The target is a DUF952 domain-containing protein from Gammaproteobacteria.

Target sequence: MPPDYDYVYHLVQARLWEPVVENDGTYYPPTYDADGFTHATANPAALMNVANHFYKDVDGKWYCLRMTEESLAATGVATIWEGTAPVGDKEPDFEGSDVELFPHILGGIKPAAVLEVLPVQRGEDGTFLAVPGVTD

Starting binder: NKLERENRRTFRKVRYKMMNLAFQAGYEEPGFDMDEFRDRMLEVYEEIVANNEFDSPEALAEALEEALAELMAEMLAEALAQ

A model of the two together, with the target as the first chain:
Amino acid sequence: MPPDYDYVYHLVQARLWEPVVENDGTYYPPTYDADGFTHATANPAALMNVANHFYKDVDGKWYCLRMTEESLAATGVATIWEGTAPVGDKEPDFEGSDVELFPHILGGIKPAAVLEVLPVQRGEDGTFLAVPGVTD
Amino acid sequence: NKLERENRRTFRKVRYKMMNLAFQAGYEEPGFDMDEFRDRMLEVYEEIVANNEFDSPEALAEALEEALAELMAEMLAEALAQ
Repeated sequence: MPPDYDYVYHLVQARLWEPVVENDGTYYPPTYDADGFTHATANPAALMNVANHFYKDVDGKWYCLRMTEESLAATGVATIWEGTAPVGDKEPDFEGSDVELFPHILGGIKPAAVLEVLPVQRGEDGTFLAVPGVTD
Repeated sequence: NKLERENRRTFRKVRYKMMNLAFQAGYEEPGFDMDEFRDRMLEVYEEIVANNEFDSPEALAEALEEALAELMAEMLAEALAQ
């Protein structure tokens, strides 16, 4: 059974998302071919832990995409709820990773599925700090 | 262990692909049970790896895709008959 969360979030590099929006395309994360799905997070309390565990060393501007199972379904993409899985080569052994289910998006993300594109705050050392309106 | 982990990784990717295809094909078919499909896919996987040896992850993936697509078609036909 899926957890009782309002939204499904995906963290994306701005440089990868912006061309998709401009071309009305479909976004697939760089690890999609290896993983078979698009990783996502529903629990706001876990979002920065996920970000810092998997993406801290990836420089640049990031967005947080706000979606629902229903907005993704309207684009033909299912969401299922499973335990954490590796992102590329990185194991999911961060705080909270073993205690809850995470949404797994079974396809790419079209702009039509995204309800809101939210800024992601980072520190000077690359640490992901917050997503205003989600993690605060 | 290593081979078992590699096989499970291969199965997981094929399973995700099949689940989304079933979602797209059976989205409006109330008789199609996605949880049942997930459980039956695991049974097919276990039978295939118990009865066959594969030269590569790609060979396993191809065998799984064929078998699981057949299962999906069978389950969709059952759903439409209800």

All structures and outcomes here are computed predictions, and none comes from an experiment.

## Candidate 1

Q: The starting binder is the first template, the design to beat. Its loop residue Glu28 has no lasting contact with the target. What does p.Glu28Pro do?

A: Computed binding goes up, and this candidate becomes the template. Pro28 makes no lasting contact either, but neighbouring Tyr27 now rests against target Ala73. Proline may stiffen the loop and so position Tyr27.

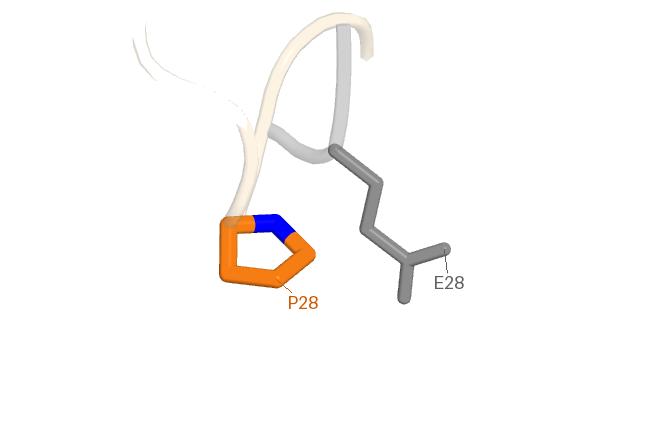
The p.Glu28Pro swap, old side chain gray and new orange; target residues, blue in other close-ups, are too distant to appear. The close-ups each come from a single predicted structure, whose polar contacts are dashed; the text counts only contacts that most of the models share.

## Candidate 2

Q: Asn20, in the binder's first helix, hydrogen-bonds to the target backbone at Gly76, Ala78 and Leu106, and leans on Leu106. How does p.Asn20Gln fare?

A: The swap is predicted to be helpful and joins the template. Gln20 keeps these contacts except the hydrogen bond to Leu106. Its extra methylene may let the amide meet the Gly76–Ala78 loop more comfortably.

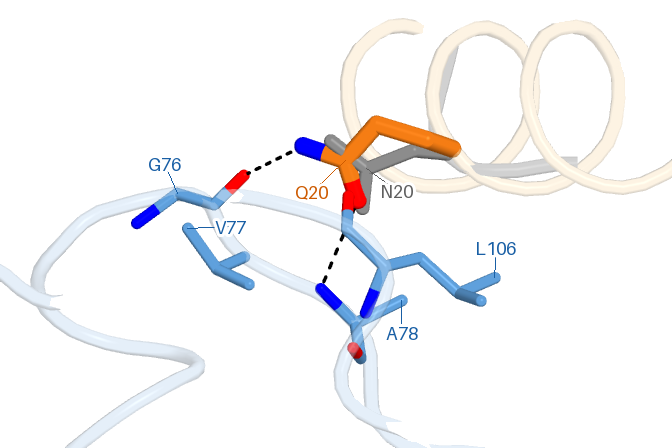
The p.Asn20Gln swap beside target Gly76, Val77, Ala78 and Leu106.

## Candidate 3

Q: In the same helix, Lys13 lies against target Asp35 and Gly36, while Gln20 bonds to the backbone of Gly76 and Ala78. What follows from p.Lys13His with p.Gln20Glu?

A: Computed binding drops sharply. His13 touches target Ala34 instead, bonding to its backbone. Glu20 still meets Leu106 but loses both hydrogen bonds, probably because a carboxylate cannot donate to backbone carbonyls. Either swap could be responsible.

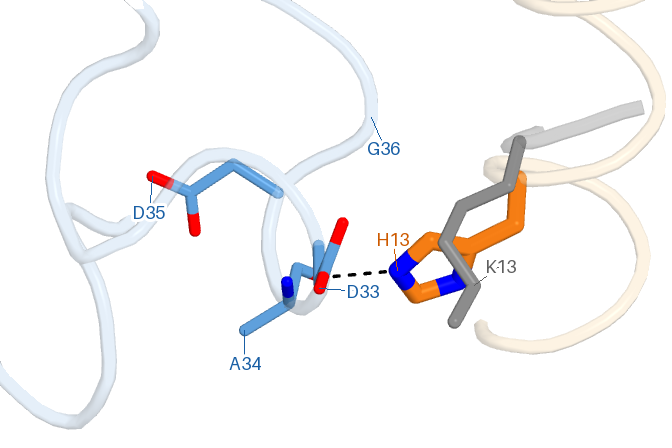
The p.Lys13His swap near target Asp33, Ala34, Asp35 and Gly36.

## Candidate 4

Q: Binder Phe23, in the first helix, covers target Ala73, Gly76, Val77 and Ala78, and binder Tyr27 also touches Ala73. What about p.Phe23His with p.Tyr27His?

A: The pair is expected to hurt badly, and no reliable complex emerges. Smaller, more polar rings may suit this nonpolar patch poorly, though the two effects cannot be separated.

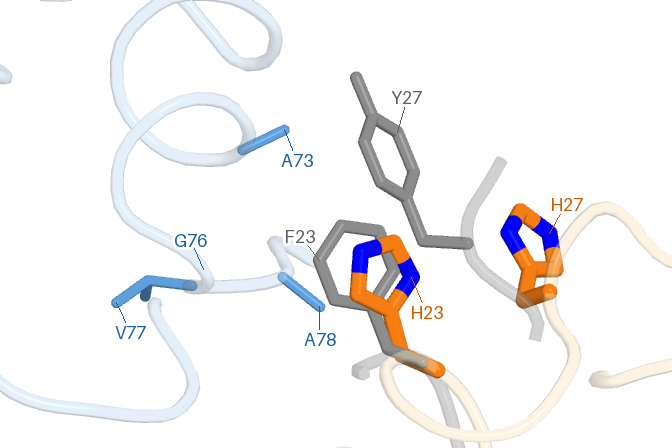
The p.Phe23His and p.Tyr27His swaps by target Ala73 and Gly76–Ala78.

## Candidate 5

Q: From the first helix, binder Tyr16 nestles among target Gly36, Phe37, Ile80 and Leu106 and hydrogen-bonds to Glu82 and His104. What is the effect of p.Tyr16Ser?

A: It is predicted to be very harmful. Ser16 reaches only Leu106 and the Gly36 backbone, and the binder shifts. Its Met19 moves from target Ile80 to Leu106, Gln20 trades its Gly76 bond for one to Leu106, and Lys13 leaves Asp35. Serine seems too small to fill the site.

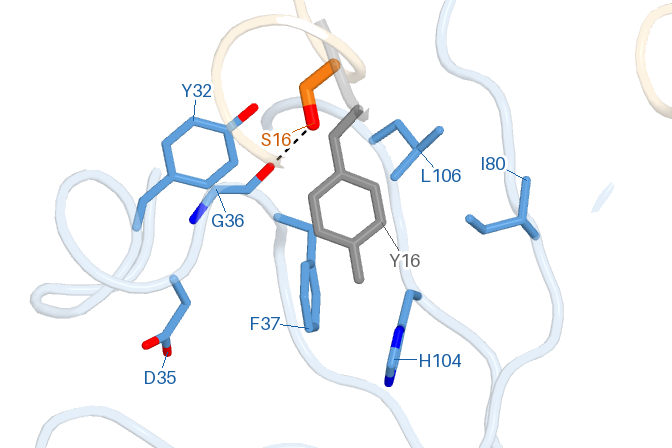
The p.Tyr16Ser swap amid target Gly36, Phe37, Ile80, His104 and Leu106.

## Candidate 6

Q: Binder Tyr16 sets its ring against target Phe37 and Ile80 and bonds to Glu82 and His104. How does p.Tyr16His compare?

A: Computed binding falls steeply. His16 touches Phe37, Ile80, Glu82 and Leu106 and still bonds to Glu82, but misses Gly36 and His104. Binder Arg38 also loses its salt bridge to Glu82. The shorter side chain probably cannot span the site as tyrosine does.

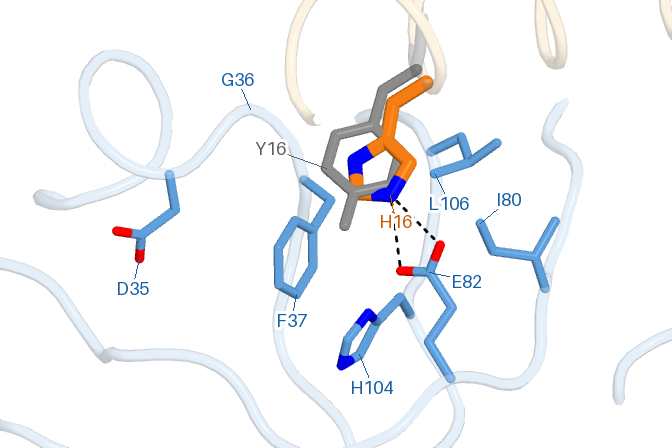
The p.Tyr16His swap amid target Gly36, Phe37, Ile80, Glu82 and His104.

## Candidate 7

Q: Binder Phe23 lies across target Ala73 and the Gly76–Ala78 loop. What happens with p.Phe23Ile?

A: This is expected to hurt greatly, and the binder's placement becomes uncertain. Isoleucine is hydrophobic, but its branched shape likely cannot cover these small residues as a flat ring does.

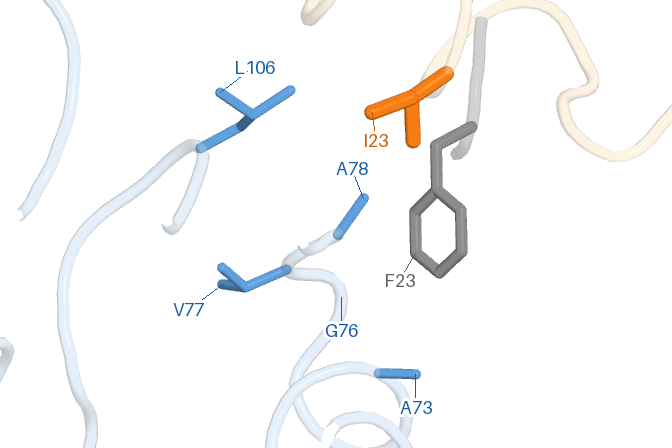
The p.Phe23Ile swap facing target Ala73 and Gly76–Ala78.

## Candidate 8

Q: The amide of binder Gln20 engages the target backbone at Gly76 and Ala78. What does p.Gln20Pro bring?

A: A large loss in computed binding, with no dependable docking. Proline has no hydrogen to donate and may also kink the helix that carries Tyr16 and Phe23.

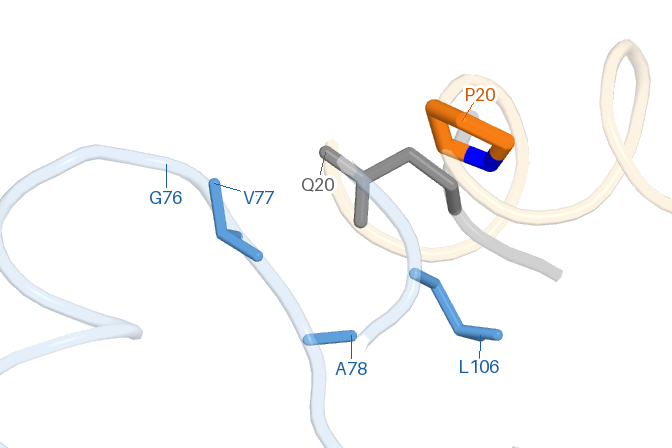
The p.Gln20Pro swap near target Gly76–Ala78 and Leu106.

## Candidate 9

Q: Arg12, in the binder's first helix, only grazes target Ala85 and Pro86, while Gln20 sits between Leu106 and the Gly76–Ala78 loop. How do p.Arg12Tyr and p.Gln20Tyr fare together?

A: They are predicted to be highly harmful, leaving no trustworthy arrangement. Tyrosine may be too bulky at position 20, but the swap at 12 could also contribute.

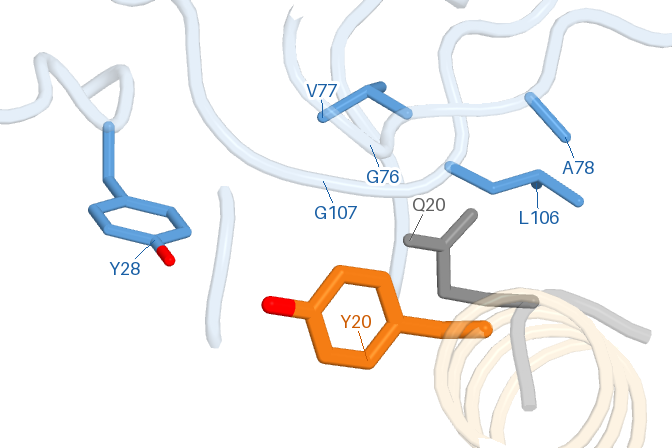
The p.Gln20Tyr swap near target Tyr28, Gly76–Ala78, Leu106 and Gly107.

## Candidate 10

Q: The ring of binder Phe23 rests on target Ala73 and Gly76–Ala78. What is the result of p.Phe23Leu?

A: Computed binding goes far down, and no clear binding mode remains. With isoleucine faring similarly, hydrophobicity alone appears insufficient here.

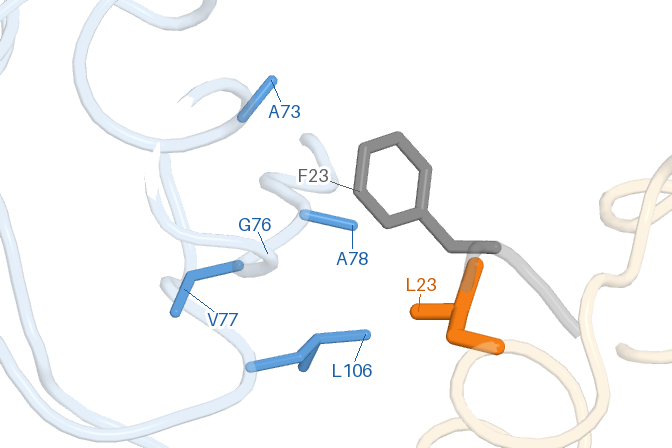
The p.Phe23Leu swap facing target Ala73 and Gly76–Ala78.

## Candidate 11

Q: Binder Phe23 covers the target's Gly76–Ala78 loop, and adjacent Gln24 bonds to the Gly76 backbone. What comes of p.Phe23Tyr with p.Gln24Asn?

A: These swaps are expected to hurt severely, and the complex cannot be modelled with confidence. The added hydroxyl may lack a partner, or the shorter amide may miss Gly76; neither is tested alone.

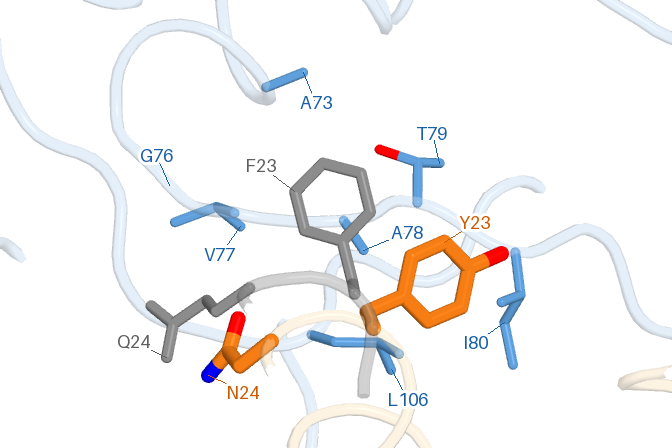
The p.Phe23Tyr and p.Gln24Asn swaps by target Ala73, Gly76–Ile80 and Leu106.

## Candidate 12

Q: Binder Gln20 touches target Leu106 and bonds to the backbone of Gly76 and Ala78. Where does p.Gln20Thr lead?

A: Computed binding declines markedly. Thr20 merely brushes Leu106 and makes neither bond. Binder Lys13 also lets go of target Asp35 and Gly36, and Gln24 loses its bond to Gly76. Threonine is polar but probably too short to reach the loop.

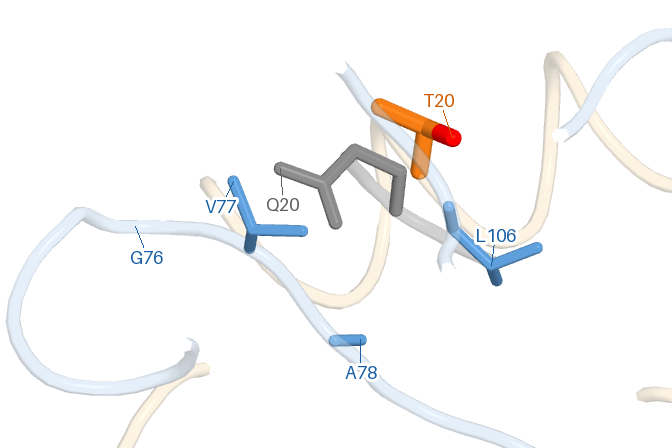
The p.Gln20Thr swap near target Gly76–Ala78 and Leu106.

## Candidate 13

Q: Binder Phe23 contacts target Ala73, Gly76, Val77 and Ala78. What does p.Phe23Trp do?

A: It is predicted to be harmless but no real gain, so the template keeps phenylalanine. Trp23 covers the same residues, while binder Tyr27 loses touch with target Ala73. A broad, largely nonpolar aromatic face seems to be what matters.

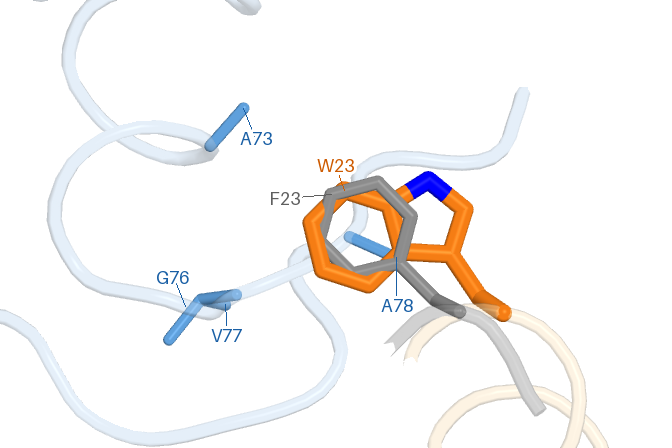
The p.Phe23Trp swap over target Ala73 and Gly76–Ala78.

## Candidate 14

Q: Arg38, in the binder's second helix, forms a salt bridge with target Glu82. The binder's own Ala73, in its third helix, has no persistent target contact. What about p.Arg38Tyr with p.Ala73Glu?

A: The pair is expected to help, and both swaps enter the template. Tyr38 hydrogen-bonds to Glu82 and lies against it and Ile80, while binder Met19 gives up Ile80. Binder Glu73 stays clear of the target. Combining nonpolar contact with a hydrogen bond could explain the gain, but Tyr38 is never tested alone.

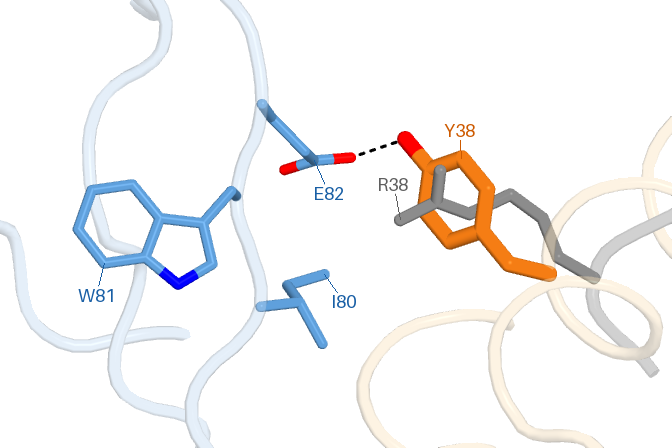
The p.Arg38Tyr swap beside target Ile80, Trp81 and Glu82.

## Candidate 15

Q: Binder Tyr16 now contacts target Gly36, Phe37, Ile80, Glu82 and Leu106, with a hydrogen bond to Glu82. How does p.Tyr16Phe fare?

A: The swap is predicted to be strongly harmful. Phe16 touches the same residues but cannot bond to Glu82, which suggests that the hydroxyl matters. Since histidine keeps that bond and also scores poorly, the site apparently needs tyrosine's size and its donor together.

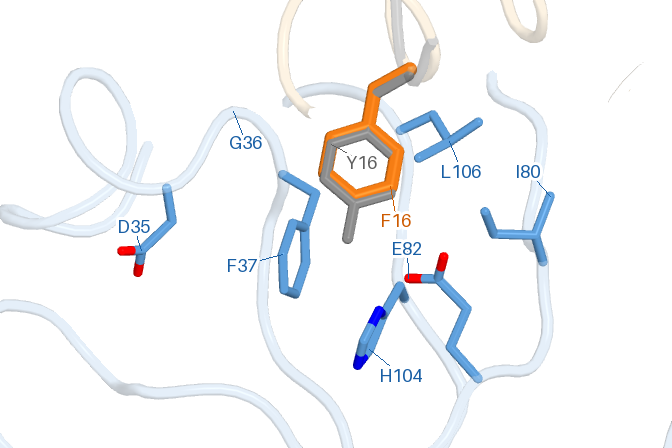
The p.Tyr16Phe swap amid target Gly36, Phe37, Ile80, Glu82 and Leu106.

## Candidate 16

Q: Arg15, in the binder's first helix, only skims target Glu82, while Phe23 still covers Ala73 and Gly76–Ala78. What follows from p.Arg15Lys with p.Phe23Leu?

A: Computed binding plunges, and the binder finds no convincing position. Leu23 alone does the same in an earlier template, so it is the likelier cause; the effect of Lys15 is unknown.

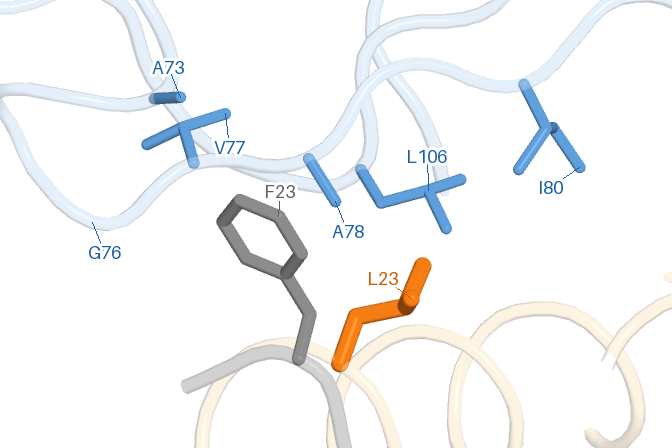
The p.Phe23Leu swap near target Ala73, Gly76–Ala78, Ile80 and Leu106.

## What the predictions favor

The best design is candidate 14, carrying p.Asn20Gln, p.Glu28Pro, p.Arg38Tyr and p.Ala73Glu. Its modelled interface is confident, and its predicted binding is far better than the starting binder's.

Final sequence: NKLERENRRTFRKVRYKMMQLAFQAGYPEPGFDMDEFYDRMLEVYEEIVANNEFDSPEALAEALEEALAELMEEMLAEALAQ

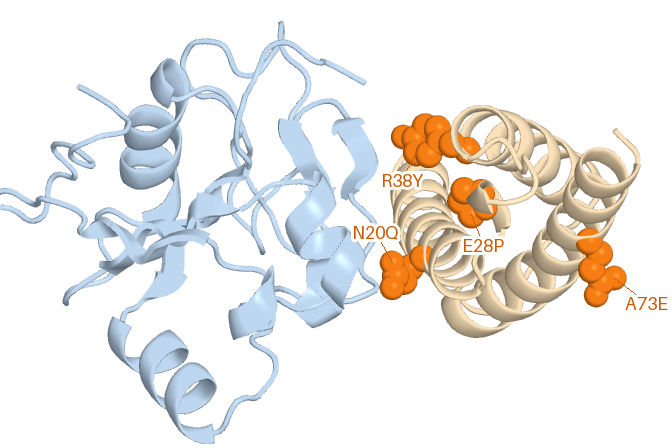
The final complex, target pale blue and binder pale orange, with side chains that differ from the start as orange spheres.

Binder positions 16, 20 and 23 carry the predicted interface. Position 16 favors tyrosine, with its ring among target Gly36, Phe37, Ile80 and Leu106 and its hydroxyl bonded to Glu82. Position 20 favors an amide, glutamine over asparagine, that reaches the target backbone at Gly76 and Ala78. Position 23 favors phenylalanine or tryptophan over target Ala73 and the adjoining loop.

Around this core, binder Lys13 meets target Asp33 and Asp35, and Pro28 helps from outside the interface. Binder Tyr38, favored together with Glu73, adds contact with target Ile80 and Glu82.

The predictions argue against shrinking Tyr16 or removing its hydroxyl, against proline or threonine at 20, and against leucine or isoleucine at 23. Glutamate or tyrosine at 20 and histidine or tyrosine at 23 also look unfavorable, though they appear only alongside other swaps.